Mutating an antibody Fv against a DUF6950 protein

The target is a DUF6950 domain-containing protein from Sphingomonadaceae: MNLLERVERTQKSIDEFFGQPFKWGEADCGILAGRHLENMGFETRLAEARRYSTELGAKRAMTALGCASMEDFIDAYGFQRIPPAMALPGDIVGFPGGSDERPWTGLGVMIDAGEHLIGFANGEVMRGPARVCTVAWRVA

The starting Fv, with heavy and light chains each numbered sequentially: VH: QVQLVQSGAEVKKPGSSVKVSCKASGYTFNKYRISWVRQAPGQGLEWIGGIILLNDNINYNAKFQGRVTITVDKSTTTAYMELSSLRSEDTAVYFCARSDYQTSPGGMDVWGQGTTVTVSS VL: DIQMTQSPSSLSASVGDRVTITCKASQRVFWMLAWYQQKPGKAPKFLIYAAADRASGVPDRFSGSGSGTDFTLTISSLQPEDFATYFCQQSQSNPLTFGQGTKLEIK

Here is the predicted structure of the unmutated complex.
Amino acid sequence: MNLLERVERTQKSIDEFFGQPFKWGEADCGILAGRHLENMGFETRLAEARRYSTELGAKRAMTALGCASMEDFIDAYGFQRIPPAMALPGDIVGFPGGSDERPWTGLGVMIDAGEHLIGFANGEVMRGPARVCTVAWRVA
Amino acid sequence: QVQLVQSGAEVKKPGSSVKVSCKASGYTFNKYRISWVRQAPGQGLEWIGGIILLNDNINYNAKFQGRVTITVDKSTTTAYMELSSLRSEDTAVYFCARSDYQTSPGGMDVWGQGTTVTVSS
Amino acid sequence: DIQMTQSPSSLSASVGDRVTITCKASQRVFWMLAWYQQKPGKAPKFLIYAAADRASGVPDRFSGSGSGTDFTLTISSLQPEDFATYFCQQSQSNPLTFGQGTKLEIK
């Protein structure tokens, strides 16, 4: 997949999620990542996983898939972890999220020329700076 | 040019209501968020609430829940904030501000000029 | 609610000075932090978003830094037009909250 194709498929994910309020099982960071992987041409277990409507339900759905974290969820597809500085448009990225009491990795998608990501923040999809990413996966 | 123009100053009695308007121009209104923020004399800034125009989702600061109503007329690109049951501590300058969740997430990049609301008997 | 605490509450400085204003959040706000400048009788002016990104038209002498709970606005060489009150603001969670402000006065 060349860079132009990566950008075009990433734009589908941007268009799908911008303006969507956060809602467990409909529009959350796991759903964003899964739908983006489908837009990139990968089959996912998204239909199997999205039968939840709460944060606890989301965690139970991940456990049913054998995943202990959001990182495990992406690792399970076999994508190579890469330094965030090497992420291209269309790569999955992780950034700090959750709360002080329950921190967890938010998932997003690298966009533009790798300078920004999209991800959920404060109940909506936002464009954040790439510098906040702590992990990335090459989607290829 | 991107601009938010607010309605003029108001003097109100305790127990009454005020409705402040905020006319947006120079940009695609429905692609942005509008927030309302107030500033009492000599005080800091306090967020009242906001609306995400892409999906019409409204959020209020719980401090004002039940007394504030945010509305929008998309045909005139005008947002409104109505505060009821006014008290003397509601005396403040009321600002509308827009934010762009794509290019300046969480930040209020354009502000109205402010509307002074004075509540006195 | 996330409480935002600025330091100092006020300071005096001269044109050409380097000034640092800090903002501390009661909970982590990661990158969802903005800075504003406000002059008397005027609306706040947008300076910094995402902790470190300058808004359009903001001079290079303004810079933001920090992450998590501790954030800093730095003005590298004060100009006469920089004497104002500065506010930080978090948007990590509702309600959106502002610091109490830092008044920067000419010495």
């Amino acid at each position: 997949m060349n860079l132009l194709e990566r950008v075009e498929r990433t734009q589908k994910s941007i268009d799908e999620f911008f303006g969507q309020p956060f809602k467990w099982g409909e529009a959350d960071c796991g759903i964003l990542a899964g739908r983006h992987l489908e837009n990139m041409g990968f089959e996912t277990r998204l239909a199997e996983a999205r039968r939840y409507s709460t944060e606890l339900g989301a965690k139970r759905a991940m456990t049913a898939l054998g995943c202990a974290s959001m990182e495990d969820f992406i690792d399970a597809y076999g994508f190579q972890r890469i330094p965030p500085a090497m992420a291209l448009p269309g790569d999955i990225v992780g950034f700090p999220g959750g709360s002080d009491e329950r921190p967890w990795t938010g998932l997003g998608v690298m966009i533009d020329a790798g300078e920004h990501l999209i991800g959920f923040a404060n109940g909506e999809v936002m464009r954040g700076p790439a510098r906040v990413c702590t992990v990335a996966w090459r989607v290829a | 040019q991107v601009q938010l123009v607010q309605s003029g100053a108001e003097v109100k009695k305790p127990g009454s209501s005020v409705k402040v308007s905020c006319k947006a121009s120079g940009y695609t209104f429905n692609k942005y968020r509008i927030s309302w923020v107030r500033q009492a004399p000599g005080q800091g800034l306090e967020w009242i609430g906001g609306i995400i125009l892409l999906n019409d989702n409204i959020n209020y600061n719980a401090k004002f829940q039940g007394r504030v109503t945010i509305t929008v007329d998309k045909s005139t690109t005008t947002a409104y904030m109505e505060l009821s049951s006014l008290r003397s501590e509601d005396t403040a300058v009321y600002f509308c501000a827009r934010s762009d969740y794509q290019t300046s997430p969480g930040g209020m990049d354009v502000w109205g000029q402010g509307t002074t609301v004075t509540v006195s008997s | 609610d996330i409480q935002m605490t600025q330091s100092p509450s006020s300071l005096s400085a001269s044109v050409g000075d380097r000034v640092t204003i800090t903002c501390k959040a009661s909970q982590r706000v990661f990158w969802m932090l903005a800075w504003y400048q406000q002059k008397p009788g005027k609306a706040p002016k947008f300076l910094i978003y995402a902790a470190a990104d300058r808004a359009s038209g903001v001079p290079d002498r303004f810079s933001g830094s920090g992450s998590g709970t501790d954030f800093t606005l730095t003005i590298s060489s004060l100009q006469p037009e920089d004497f104002a009150t500065y506010f930080c603001q978090q948007s990590q969670s509702n309600p959106l909250t502002f610091g109490q402000g830092t008044k920067l006065e000419i010495k």

All structures and binding effects here are model predictions, so experiments could tell a different story.

The first mutant, light D53T in CDR-L2, ranks about the same as the starting design. Light Asp53 forms a salt bridge with target Arg131, and threonine replaces it with a hydrogen bond, suggesting that a neutral polar partner can serve this arginine too. The start remains the reference, the best design so far and the one on which the next mutant is built.

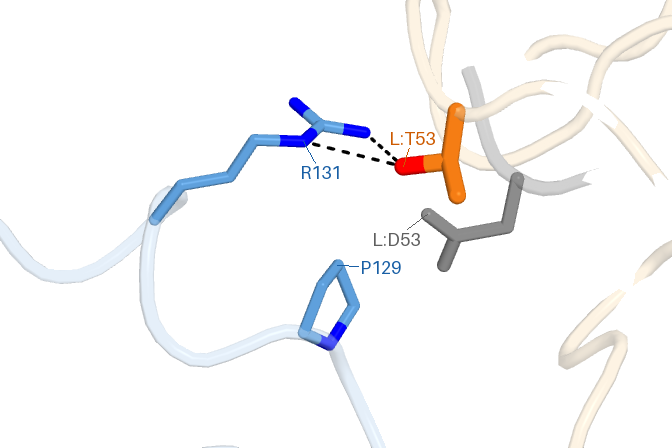
Light D53T beside target Pro129 and Arg131, with the old side chain in gray, the new one in orange and target residues in blue. In every panel, a dashed line is a polar contact in that particular model; the description keeps to bonds found in a majority of the models.

With light N94Q in CDR-L3, predicted affinity decreases. Light Asn94 hydrogen-bonds to Asn122 in a target loop. Glutamine carries the same amide one carbon farther out, which may spoil the geometry, though the mutant cannot be placed reliably on the target. Asparagine stays.

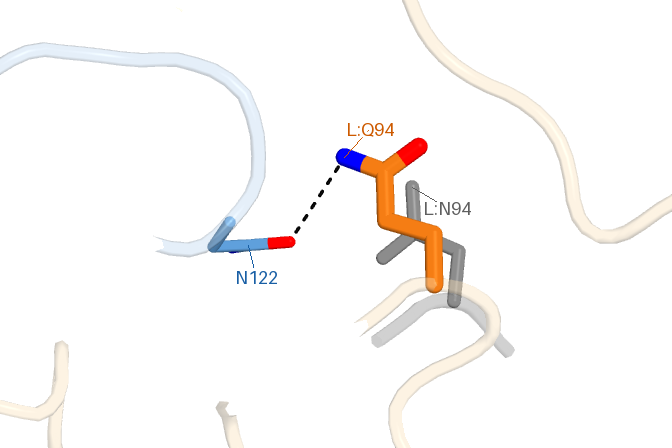
Light N94Q next to target Asn122.

Heavy Q102E, in CDR-H3, ranks better. Glutamine rests against target Phe18, whereas glutamate lies against target Arg127. A negative charge near that arginine may help, although no salt bridge is modelled. This mutant becomes the reference.

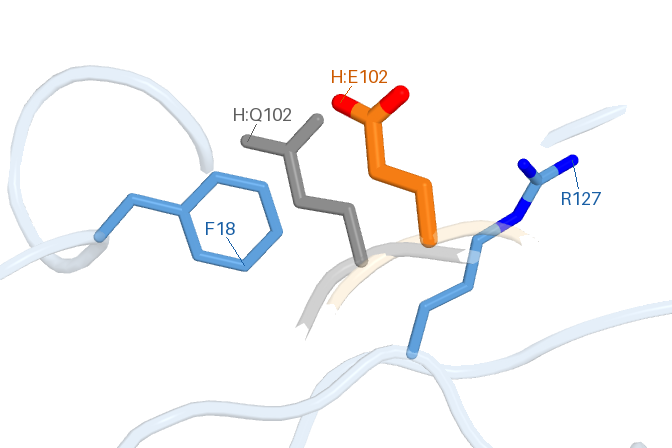
Heavy Q102E with target Phe18 and Arg127.

Combining heavy P105T/light D53W decreases predicted affinity sharply, and neither is kept. In the reference, heavy Pro105 of CDR-H3 sits against target Met126 and light Asp53 pairs with target Arg131. The mutations remove a rigid ring and trade a charge for bulk, but without a dependable model of the complex, either could be responsible.

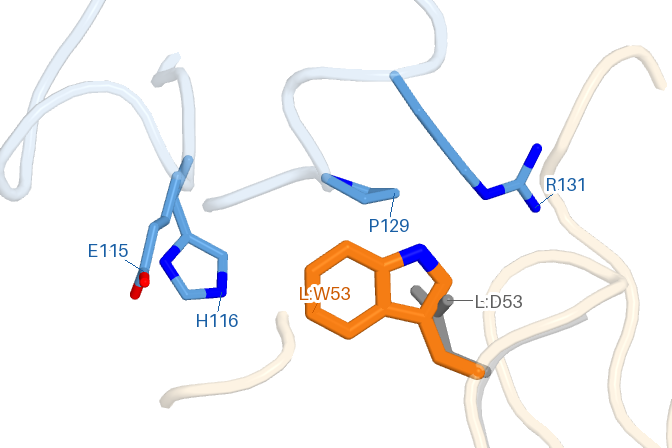
Light D53W among target Glu115, His116, Pro129 and Arg131.

The mutant heavy N55F/light N94Q ranks far worse and is dropped. Heavy Asn55, in CDR-H2, only grazes target Gly19 and Pro21, while light Asn94 supplies the hydrogen bond to target Asn122. The new binding arrangement is uncertain. Light N94Q already hurt alone, and a phenyl ring beside the target loop may add to the cost.

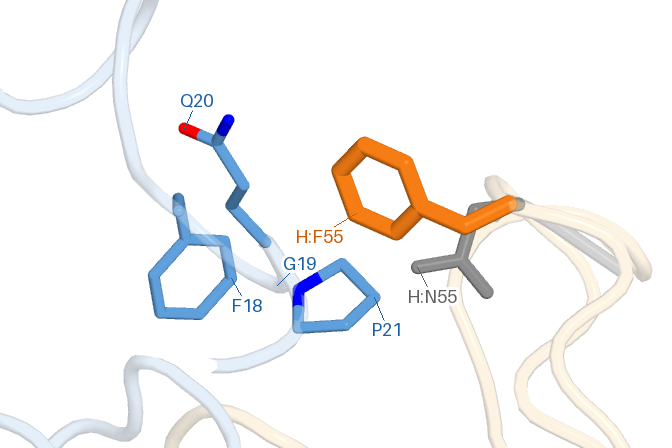
Heavy N55F beside target Phe18, Gly19, Gln20 and Pro21.

Predicted affinity increases with heavy Y101N in CDR-H3. Tyrosine here makes a backbone-to-backbone hydrogen bond with target Arg127. Asparagine preserves it, adds a hydrogen bond to target Glu124 and nestles against target Met126. A compact polar side chain seems to fit along this target strand better than a large ring, and the mutation joins the reference.

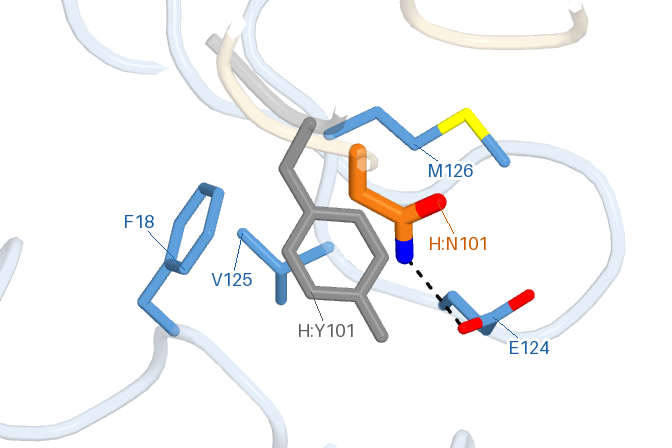
Heavy Y101N with target Phe18, Glu124, Val125 and Met126.

Heavy N55Y/N101M ranks far worse, leaving the reference unchanged. Heavy Asn55 had been touching target Pro21, and heavy Asn101 engaging target Glu124, Met126 and Arg127. The mutant's contacts cannot be read with confidence. Methionine has no side-chain donor for target Glu124 and tyrosine may crowd the loop, but their effects are not separated.

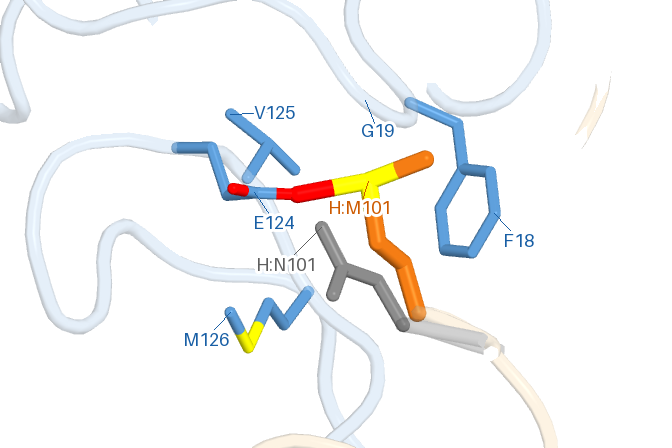
Heavy N101M near target Phe18, Gly19, Glu124, Val125 and Met126.

For light N94S, predicted affinity decreases, so asparagine is retained. Its hydrogen bond to target Asn122 gives way to a glancing contact from serine. Since both the shorter serine and the longer glutamine lose ground, this position appears to need a polar group at just the reach of asparagine.

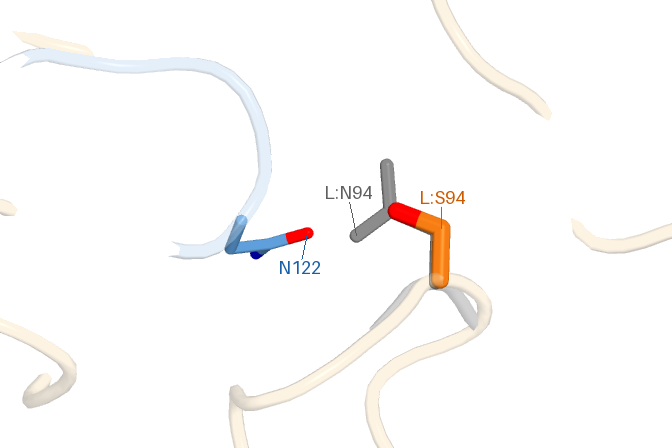
Light N94S next to target Asn122.

Together, heavy N101Y/light R28S rank far worse and are set aside. Restoring tyrosine removes the amide that bonds to target Glu124, and serine cannot reproduce the salt bridge from light Arg28, in CDR-L1, to target Asp100. Both losses plausibly matter, though no trustworthy structure emerges to confirm it.

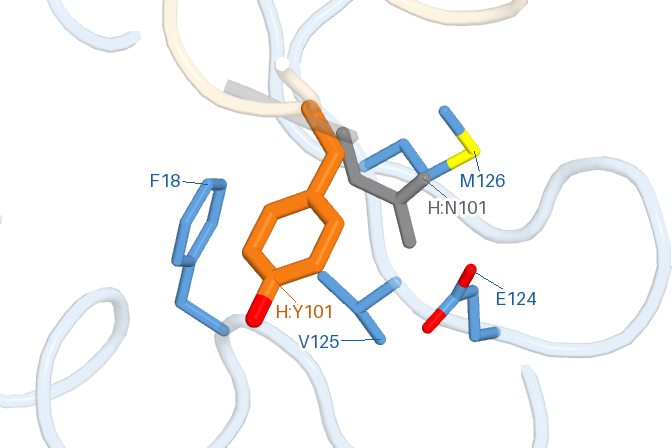
Heavy N101Y with target Phe18, Glu124, Val125 and Met126.

Light R28H/W31A, both in CDR-L1, brings a large decrease in predicted affinity and is discarded. Light Arg28 pairs with target Asp100, and light Trp31 covers target Gly128, Pro129 and Val132. The mutant's placement is unresolved, but a mostly neutral histidine would likely weaken the charge pairing, and alanine offers little of tryptophan's broad surface.

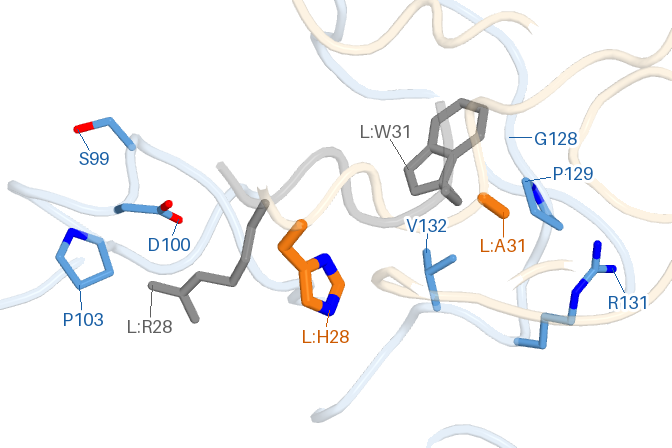
Light R28H/W31A with target residues including Asp100, Gly128, Pro129 and Val132.

In the same loop, light F30H/W31S ranks far worse. Light Phe30 lies over target Pro96 and Gly97, much as light Trp31 lies over its own glycine and proline patch. Such surfaces often suit broad aromatic rings, so smaller polar replacements may cover them poorly. The model gives no reliable view of the new contacts, and both original residues stay.

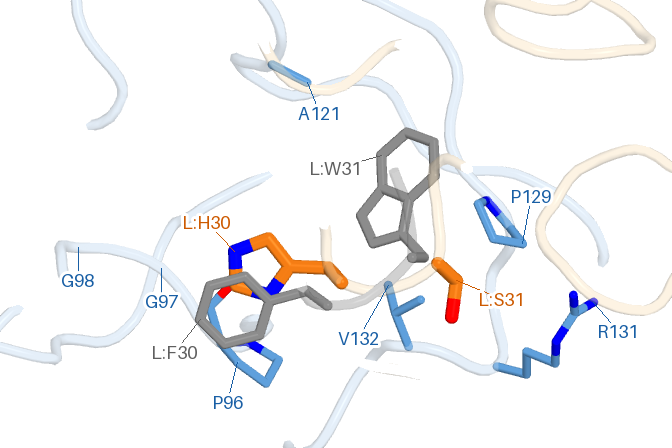
Light F30H/W31S with target residues including Pro96, Gly97, Pro129 and Val132.

With heavy I52L/E102L, predicted affinity increases. In CDR-H2, heavy Ile52 leans on target Glu124, which leucine hardly reaches. Heavy Glu102 touches target Phe18 in the current reference, and leucine keeps that contact while adding a backbone hydrogen bond to target Arg127. Nearby, heavy Leu54 gains contact with target Phe18, and heavy Asn55 leaves target Pro21 to hydrogen-bond with the backbone of target Gly19. A nonpolar neighbor may suit the phenylalanine, but neither mutation can be credited alone. Both carry forward.

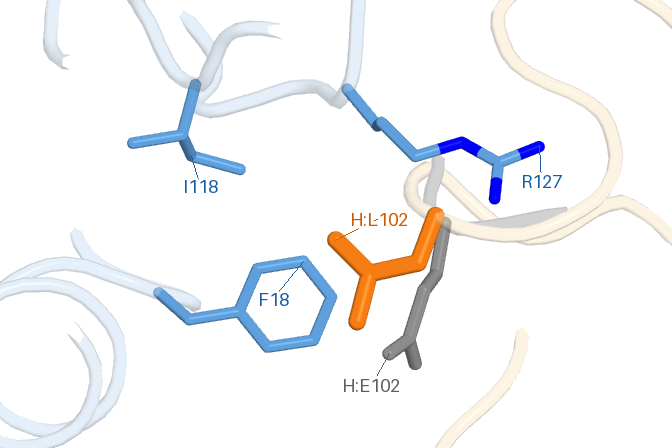
Heavy E102L with target Phe18, Ile118 and Arg127.

Light A52S/N94Q ranks far worse than this new reference and is not adopted. In CDR-L2, serine turns alanine's faint contact with target Arg131 into a hydrogen bond, and heavy Pro105 picks up contact with target Arg127. Light Gln94, however, loses the hydrogen bond to target Asn122 and merely brushes it. That fits the earlier result for N94Q, although the contacts do not explain why the drop is so large.

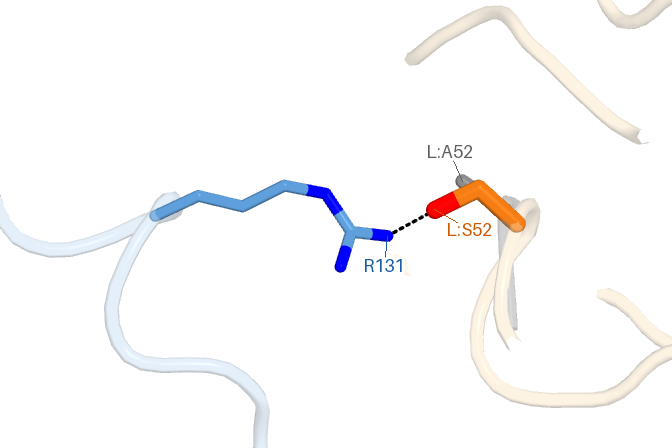
Light A52S beside target Arg131.

The single mutation heavy P105I decreases predicted affinity steeply. Isoleucine keeps proline's contact with target Met126 and also reaches target Arg127, while heavy Asn101 loses touch with target Phe18. Proline restricts the backbone, so it may hold CDR-H3 in a shape worth more than the extra contact. It stays in the reference.

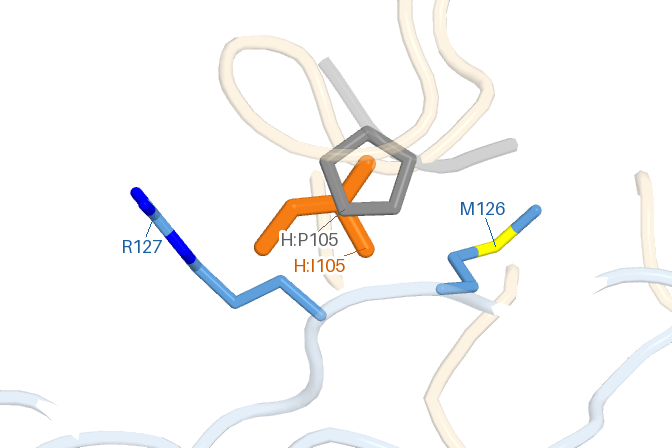
Heavy P105I with target Met126 and Arg127.

Heavy L102M/light R28K ranks better. Methionine retains leucine's contact with target Phe18 and the backbone hydrogen bond to target Arg127, and now also presses against target Ile118 and Arg127. Lysine keeps the contact and salt bridge with target Asp100 but loses arginine's backbone hydrogen bond to it. The long, flexible methionine may fill its site more fully, though neither mutation is tested alone. Both enter the reference.

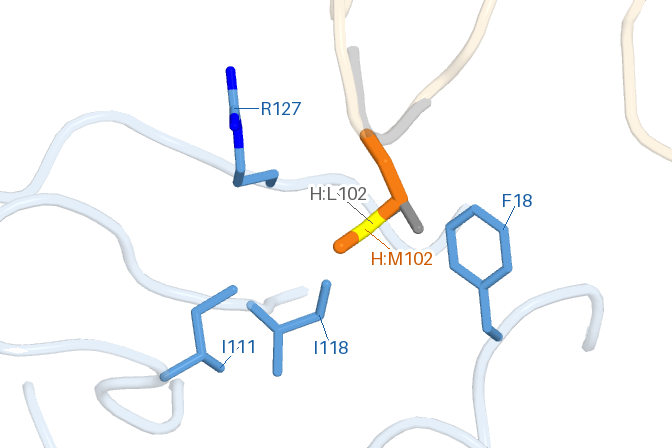
Heavy L102M among target Phe18, Ile111, Ile118 and Arg127.

Predicted affinity decreases with heavy R33Y in CDR-H1. Arginine forms a salt bridge with target Glu124, whereas tyrosine finds no lasting contact. Heavy Leu52 now meets that glutamate, but heavy Asn101 loses a hydrogen bond that it makes to the backbone of target Val125 in the reference. A positive charge appears useful at this acidic spot, and arginine is kept.

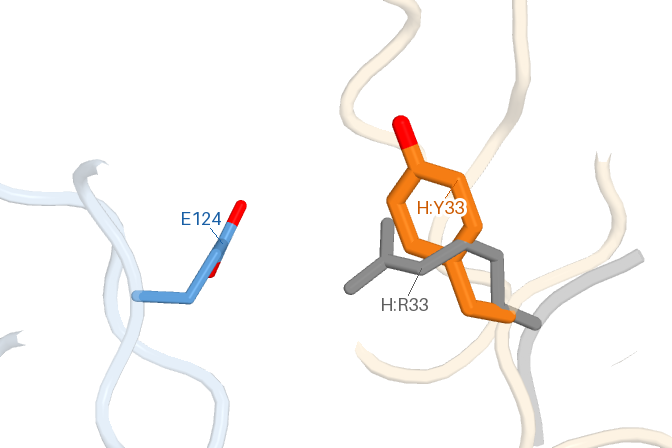
Heavy R33Y beside target Glu124.

Heavy N101Y/P105Y ranks far worse, so the reference stands. Heavy Asn101 ties CDR-H3 to target Phe18 and the strand from Glu124 to Arg127, while heavy Pro105 rests on target Met126. The double tyrosine mutant has no well-defined bound position. Added bulk and a changed loop shape are plausible causes, in line with the single mutants at these sites.

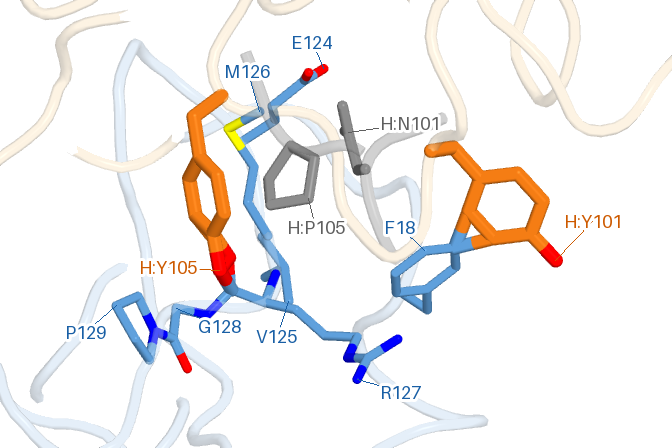
Heavy N101Y/P105Y with target Phe18 and the stretch from Glu124 to Pro129.

The best design overall carries heavy I52L/Y101N/Q102M and light R28K. It ranks far better than the start, and its interface is predicted with confidence.

Its sequence is: VH: QVQLVQSGAEVKKPGSSVKVSCKASGYTFNKYRISWVRQAPGQGLEWIGGILLLNDNINYNAKFQGRVTITVDKSTTTAYMELSSLRSEDTAVYFCARSDNMTSPGGMDVWGQGTTVTVSS VL: DIQMTQSPSSLSASVGDRVTITCKASQKVFWMLAWYQQKPGKAPKFLIYAAADRASGVPDRFSGSGSGTDFTLTISSLQPEDFATYFCQQSQSNPLTFGQGTKLEIK

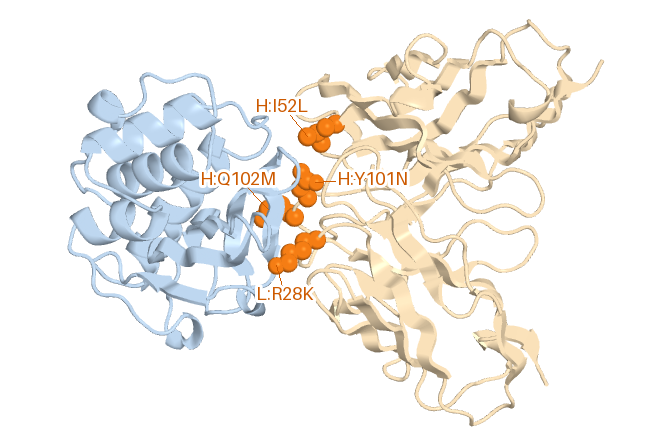
The whole final complex, with the target in pale blue, the binder in pale orange and side chains that differ from the start as orange spheres.

On the heavy chain, the predictions favor a close fit to the target strand from Glu124 to Arg127. That means a positive arginine at position 33 and a compact, hydrogen-bonding asparagine at 101, both facing target Glu124, with proline at 105 against target Met126. The top-ranked designs put a nonpolar side chain at heavy 102, where methionine reaches target Phe18, Ile118 and Arg127, although that evidence comes from paired mutations. Heavy Leu54 and Asn55 cover the target loop at Phe18 and Gly19.

On the light chain, they favor a positive residue at 28 for target Asp100, broad aromatic rings at 30 and 31 for the glycine and proline patches, and asparagine at 94 for target Asn122. Either aspartate or threonine at light 53 serves target Arg131. Light Met32, Ala50 and Ser91 also make contact but are not varied.

The clearest changes to avoid are tyrosine at heavy 33 or 101, replacing heavy Pro105, and lengthening or shortening light Asn94. Aromatic residues at heavy 55 or light 53, loss of the charge at light 28 and shrinking the rings at light 30 and 31 also look unfavorable, though each appears only alongside another mutation.